Tuning a nanobody against a MADF domain protein

The target is a MADF domain-containing protein from Acanthoscelides obtectus, possibly just one domain of it.

Target sequence: MNHLKIDTELLISAIESKNCIWDIACDEYKNRDIKNAAFLEVAAVVVHEFDRLSEKEKHETVLLIQKRWKTARDAYVRDRAKL

Starting nanobody: EVQLVESGGGLVQPGGSLRLSCTASGMSFSGRTVGWYRQAPGNQRELAATILSDGFPLYADSVKGRFTISRDKNTVYLQMNSLKPEDTAVYYCHLLVILSPTSPSHYWGQGTQVTVSS

The predicted pose of the binder on its target:
């Protein structure tokens, strides 16, 4: 999984469509099962041949996507604060 | 049983257009992720275009502005304009079903060949 290629712009575009991941005002935001399903959908779409990964690899890939999203969001918030 | 049937592939000259169709039996596309992946010889299968479960269309950079994905209840379409030799691939219809709480189910069509050649 360490050499997994993920198109960052594609990932961000997919996540933007999923309010439950980022919109605190969304009722689904507080529902862990709904957020996990949304991240799983994003992973299945953006990761090359996701359906051929083992269940362990699928799980690790979803965690990596969550981490990359958190990093990208935190960098964006930090950059906006400097303006 | 879910079956996906693709159509619309063929041979076309560079700059030409094709429209792919994929019809589902046994399951509706409503509220589900459905789209098109493609695989050229020697390459990994890659996303071309998909409509996410919330209706949002997502495109690979290589096809943005040239391909348009759309759908109705049981059919998903890919309008491919300004085709290039690099678009030559087998195109697969893909349906993703995520049922709580387990892993996703993937359904694939048989594939339809698109060849862009002078």
């Amino acid at each position: 999984m360490n050499h997994l290629k993920i198109d960052t712009e594609l990932l961000i575009s997919a996540i933007e469509s999923k309010n439950c991941i980022w919109d605190i005002a969304c009722d689904e935001y507080k529902n862990r099962d709904i957020k996990n399903a949304a991240f799983l959908e994003v992973a299945a779409v953006v990761v090359h041949e996701f359906d051929r990964l083992s269940e362990k690899e699928k799980h690790e890939t979803v965690l990596l996507i969550q981490k990359r999203w958190k990093t990208a969001r935190d960098a964006y918030v930090r950059d906006r604060a400097k303006l | 049983e879910v079956q996906l049937v693709e159509s619309g592939g063929g041979l076309v000259q560079p700059g030409g257009s094709l429209r792919l169709s994929c019809t589902a039996s046994g399951m509706s596309f409503s509220g589900r992720t459905v789209g098109w992946y493609r695989q050229a010889p020697g390459n990994q299968r890659e996303l071309a275009a998909t409509i996410l479960s919330d209706g949002f269309p997502l495109y690979a950079d290589s096809v943005k502005g040239r391909f348009t994905i759309s759908r109705d209840k049981n059919t998903v379409y890919l309008q491919m304009n300004s085709l290039k030799p690099e678009d030559t691939a087998v195109y697969y219809c893909h349906l993703l079903v995520i049922l709580s709480p387990t892993s996703p189910s993937h359904y694939w069509g048989q594939g339809t060949q698109v060849t862009v050649s002078s």

Residues are numbered sequentially along each chain, not by an antibody scheme. All structures and binding effects here are model predictions, and experiments might show otherwise.

The starting nanobody sits against a mostly helical surface. Its CDR1 residue T33 hydrogen bonds to target E41, while CDR2 runs across target L10, S13, A14, S17, K18, E41 and V45. CDR3 covers target A37, L40, E41 and A44, and framework residues reach target V45, H48, E49 and D51. Each candidate mutates the running best, initially this design, and is compared with it.

Problem: What happens with S53->D and F56->I, both in CDR2?

Solution: The candidate is predicted to bind far more weakly and is dropped. S53 hydrogen bonds to target K18 and E41, and F56 rests against target S17. The mutant has no reliable placement, and either mutation could be responsible.

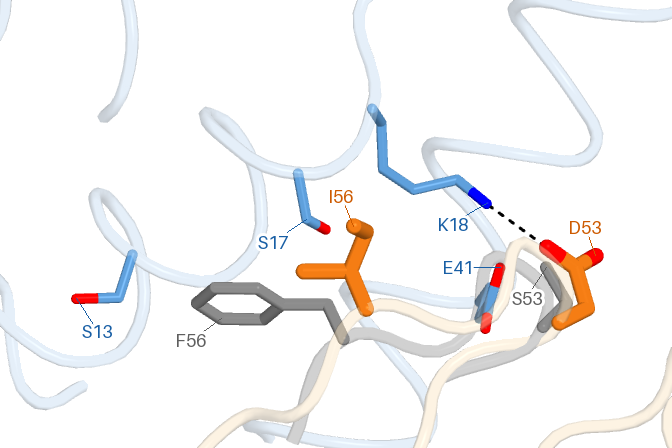
S53->D and F56->I near target S17, K18 and E41, with old side chains gray, new ones orange and target residues blue. Throughout, dashed lines are the polar contacts of just the one model drawn; a bond that most other predictions lack is treated as absent in the text.

Problem: What does S53->D do alone?

Solution: Predicted binding is again far weaker, so the starting design stays. No dependable pose emerges. Placing an aspartate beside the binder's D54 and the target's E41 may crowd too much negative charge together.

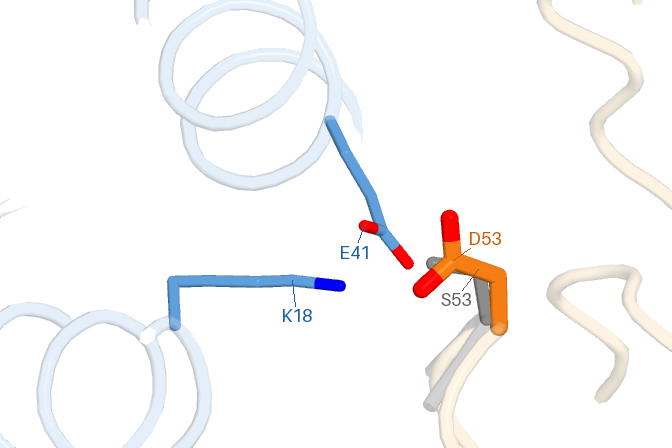
S53->D with target K18 and E41.

Problem: How does CDR2 respond to D54->N with F56->I?

Solution: This pair is predicted to bind more tightly and becomes the running best. D54 has a salt bridge with target K18 and a hydrogen bond to S17; neutral N54 bonds to the S17 backbone instead. I56 keeps the phenylalanine's contact with S17, while binder L52 loses target A14 and V45. The contacts offer no clear reason for the gain, and neither mutation can take sole credit.

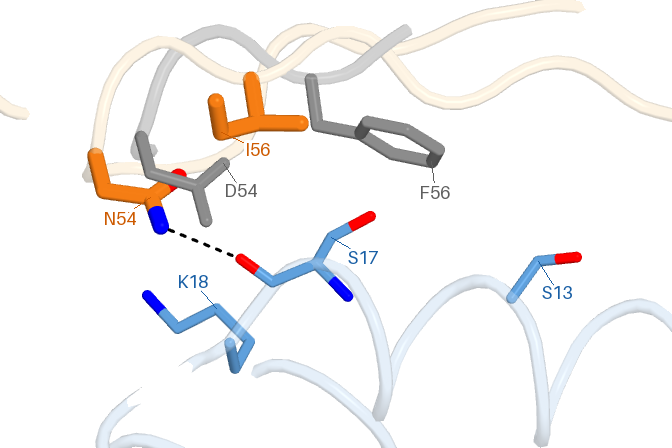
D54->N and F56->I with target S13, S17 and K18.

Problem: What follows from L96->S in CDR3?

Solution: Much weaker binding is predicted, and the mutation is discarded. L96 lies against target E41 and A44, whereas the serine version cannot be placed with confidence. A small polar side chain probably leaves that surface poorly covered.

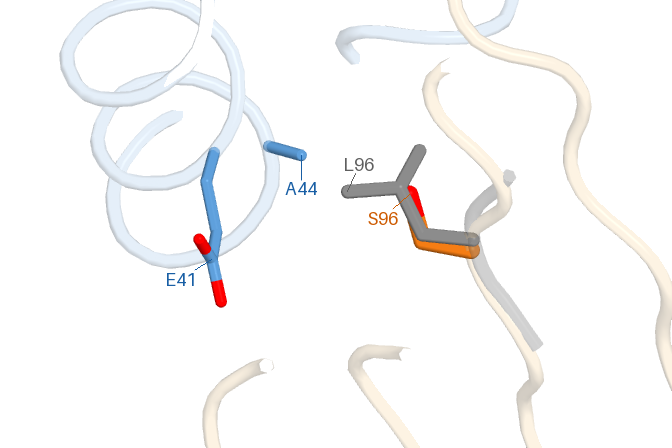
L96->S with target E41 and A44.

Problem: What is the effect of S53->T in CDR2?

Solution: Predicted binding is about the same, so serine stays. Threonine preserves the hydrogen bonds to target K18 and E41 and adds packing against E41. Framework Q44 and L47 lose packing with target H48 and V45, respectively, perhaps offsetting that addition.

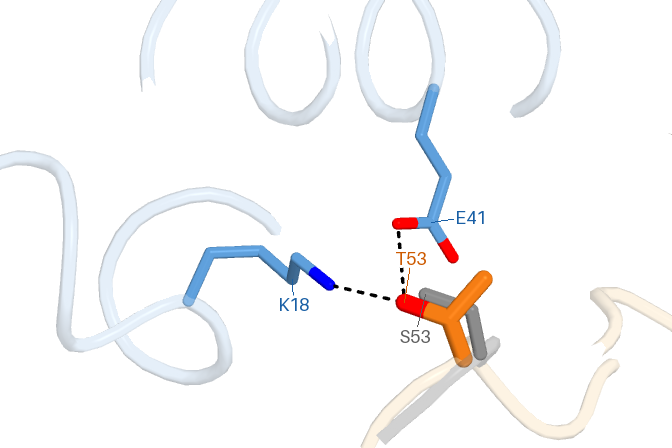
S53->T with target K18 and E41.

Problem: How does S53->D fare in the running best, which carries N54 and I56?

Solution: Here it is predicted to bind more tightly, and it is carried forward. D53 trades the serine's side-chain hydrogen bonds for a salt bridge with target K18. It keeps the backbone hydrogen bond to target E41 and nestles against that residue despite their like charges. This candidate differs from the first only at position 54, suggesting that aspartate suits position 53 once its neighbor is neutral.

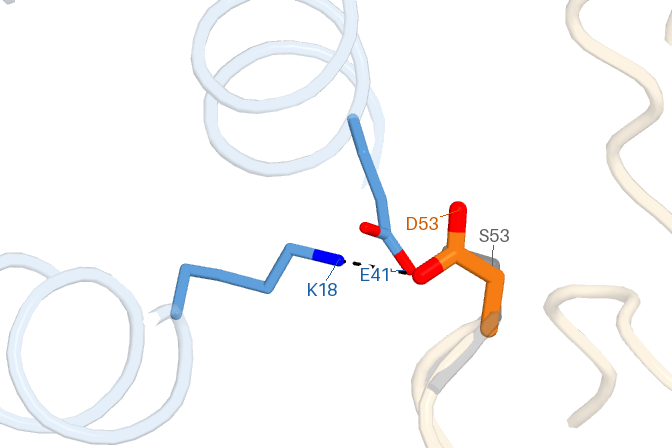
S53->D beside target K18 and E41.

Problem: What comes of P104->A in CDR3?

Solution: The candidate is predicted to bind more tightly and takes over as the running best. Proline presses against target L40, which alanine only grazes. Elsewhere, binder D61 is no longer close to the like-charged target D7. Reduced repulsion or a freer loop might help, but the local contact does not explain the gain.

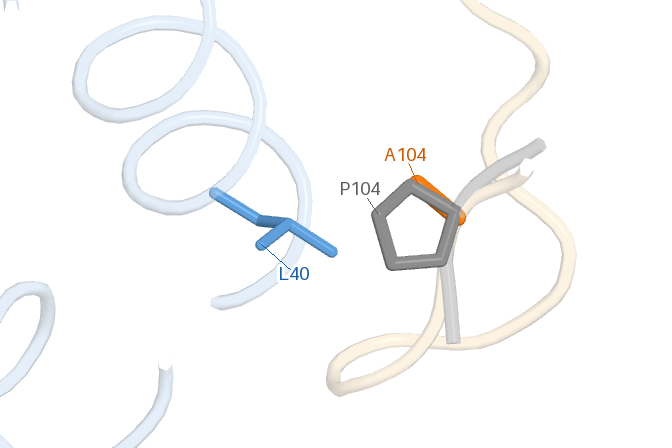
P104->A with target L40.

Problem: How does L52->M in CDR2 compare?

Solution: Little changes in predicted binding, and leucine is retained. Both side chains lie against target K18 and E41, and methionine also reaches V45. Binder R45 no longer sits near the like-charged target R52. Either hydrophobic side chain seems adequate.

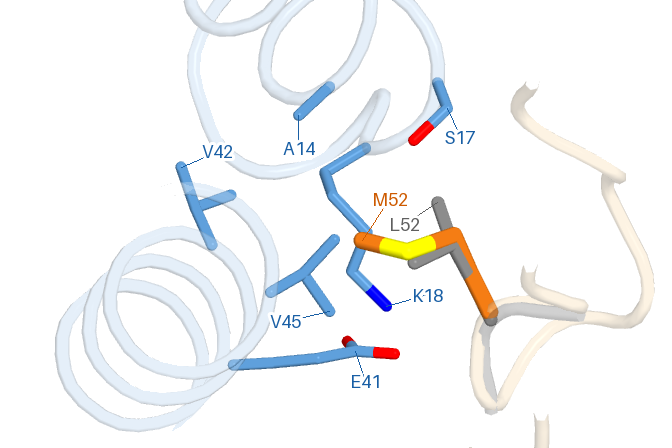
L52->M with target A14, K18, E41 and V45.

Problem: What does P101->S do in CDR3?

Solution: The candidate is predicted to bind about as well, and proline stays. Serine touches target D33 just as proline does, so this contact apparently does not require the ring.

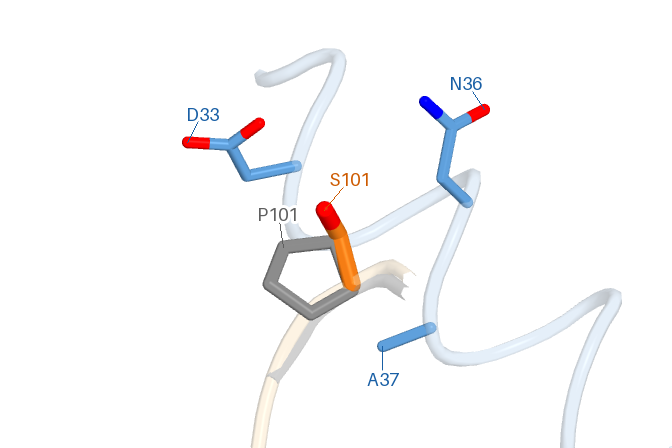
P101->S with target D33, N36 and A37.

Problem: What is the result of L58->K in CDR2?

Solution: Binding is predicted to be far weaker, and the running best stands. L58 covers target L10, S13 and A14, and lysine yields no trustworthy pose. Burying a charge against this largely nonpolar patch is probably costly.

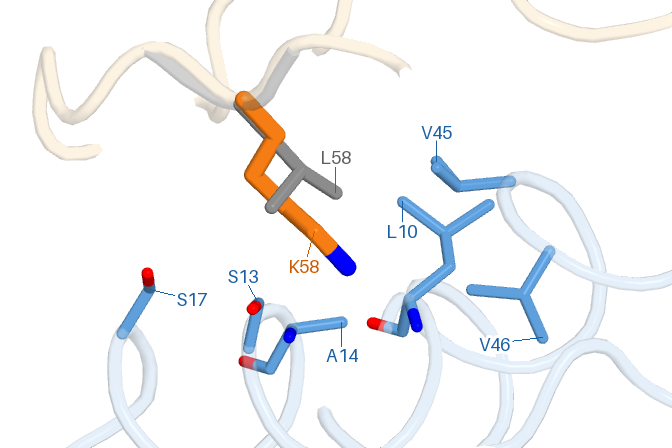
L58->K laid onto the earlier design's pose, near target L10, S13 and A14.

Problem: What happens when N54->D restores the original CDR2 residue?

Solution: The reversion is predicted to bind more weakly, so N54 remains. Aspartate exchanges the hydrogen bond to the target S17 backbone for a salt bridge with K18, and binder L52 loses contact with that lysine. With D53 already present, the adjacent acids may repel each other and compete for K18.

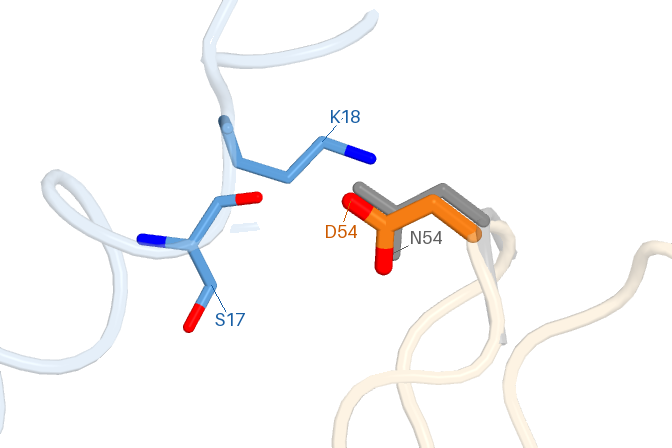
N54->D with target S17 and K18.

Problem: How does T102->N in CDR3 affect the design?

Solution: Predicted binding holds roughly steady, and the mutation is not kept. Threonine and asparagine both merely brush target L40, so there is presumably little to gain or lose.

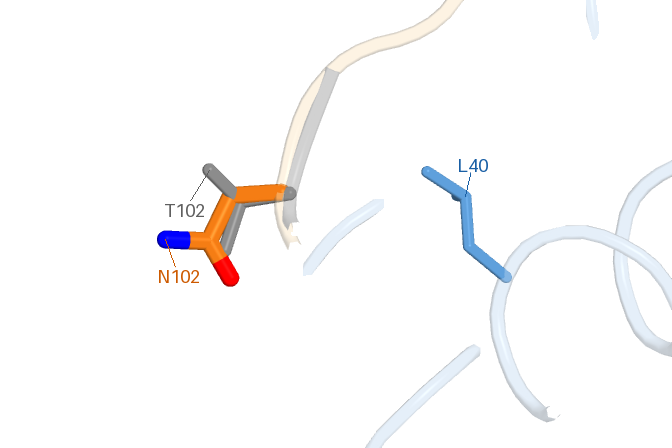
T102->N with target L40.

Problem: What about Y59->F in CDR2?

Solution: No real change in binding is predicted, and tyrosine stays. Either ring makes only marginal contact with target L10, and the hydroxyl appears dispensable.

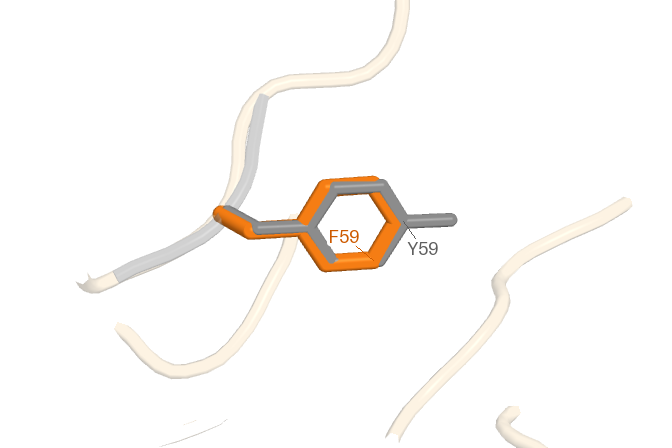
Y59->F, with no target residue close enough to be drawn.

Problem: How do L52->R and L58->T fare together in CDR2?

Solution: The pair is predicted to bind much more weakly and is set aside. L52 lies against target K18 and E41, and L58 against L10, S13 and A14; the mutant has no reliable placement. Arginine may repel K18, and threonine may cover too little of the nonpolar patch, but their effects cannot be separated.

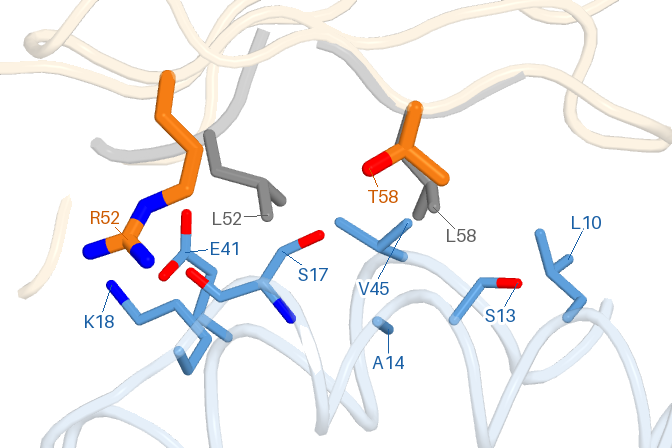
L52->R and L58->T laid onto the earlier design's pose, near target L10, A14, K18 and E41.

Problem: What does T33->H do in CDR1?

Solution: A large loss in predicted binding leaves threonine in place. T33 both hydrogen bonds to target E41 and sits snugly against it. Histidine gives no dependable pose, perhaps because its ring is too bulky for this spot.

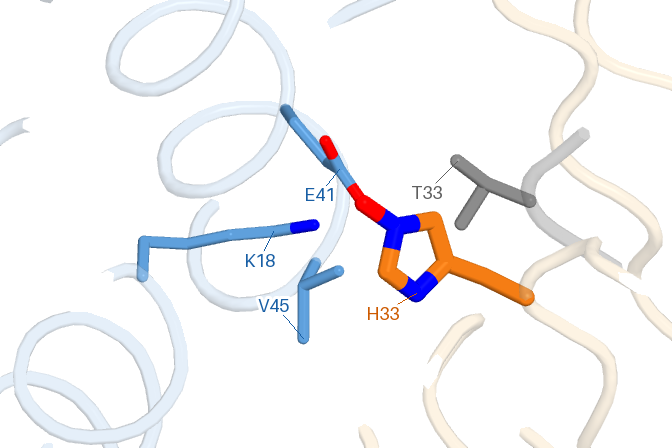
T33->H with target K18, E41 and V45.

Problem: What follows from L96->Y in CDR3?

Solution: This candidate is predicted to bind far more weakly, so leucine stays. Tyrosine keeps the contacts with target E41 and A44 and adds L40. However, binder I98 loses target L40 and E41, and binder L58 loses target L10. The larger ring seems to displace its neighbors; together with the serine result, this suggests a need for a medium-sized hydrophobic residue.

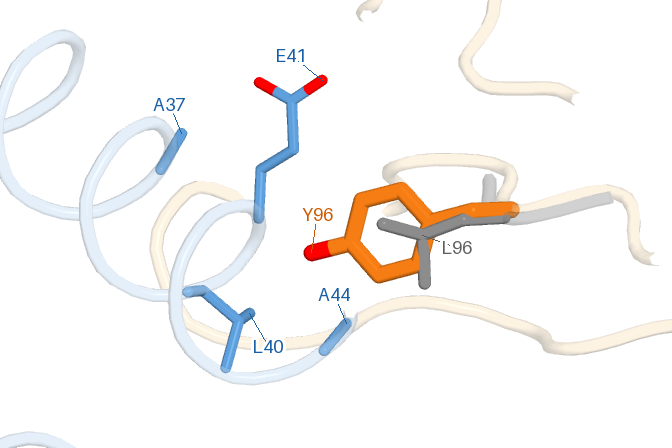
L96->Y with target A37, L40, E41 and A44.

Problem: What is the effect of D53->Y in CDR2 with P101->M in CDR3?

Solution: Far weaker binding is predicted, and neither mutation is kept. D53 pairs with target K18 and contacts E41, while P101 touches target D33. The mutant cannot be placed with confidence. Tyrosine adds bulk and cannot form the salt bridge, making it a plausible cause, although methionine may contribute.

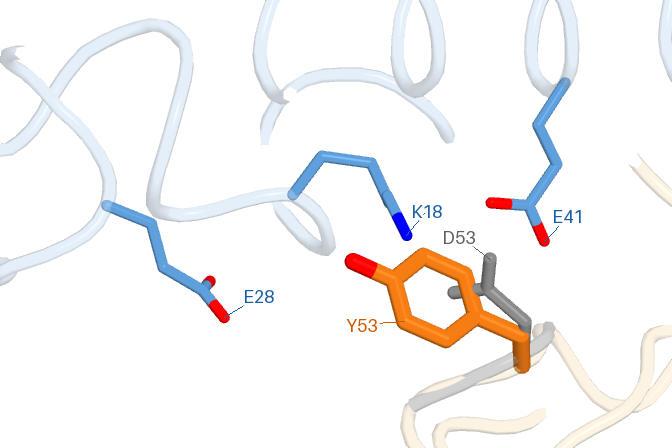
D53->Y with target K18, E28 and E41.

The best design overall carries S53->D, D54->N, F56->I and P104->A. It is predicted to bind far more tightly than the start, with a confidently modelled interface.

Final nanobody: EVQLVESGGGLVQPGGSLRLSCTASGMSFSGRTVGWYRQAPGNQRELAATILDNGIPLYADSVKGRFTISRDKNTVYLQMNSLKPEDTAVYYCHLLVILSPTSASHYWGQGTQVTVSS

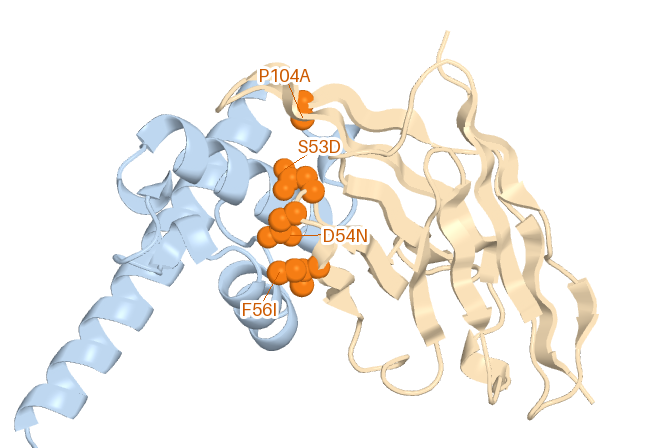
The final complex, with the target pale blue, the binder pale orange and side chains that differ from the start as orange spheres.

Against this target, the predictions favor leucine at binder position 58, over target L10, S13 and A14, and at 96, over target E41 and A44. Position 52 accepts leucine or methionine. Around target K18 and E41, they favor a compact hydrogen-bonding threonine at 33, aspartate at 53 and neutral asparagine at 54, which bonds to the target S17 backbone. Isoleucine serves at 56, though its own contribution is unresolved.

Alanine is favored over proline at binder position 104, while 59, 101 and 102 tolerate the modest swaps tried singly. Binder Y37, Q44, R45 and W108 hold the target's V45, H48, E49 and D51 region but remain untested. The predictions argue against adjacent acids at 53 and 54, a positive charge at 58, a bulky ring at 33, and either a small polar or a large aromatic side chain at 96.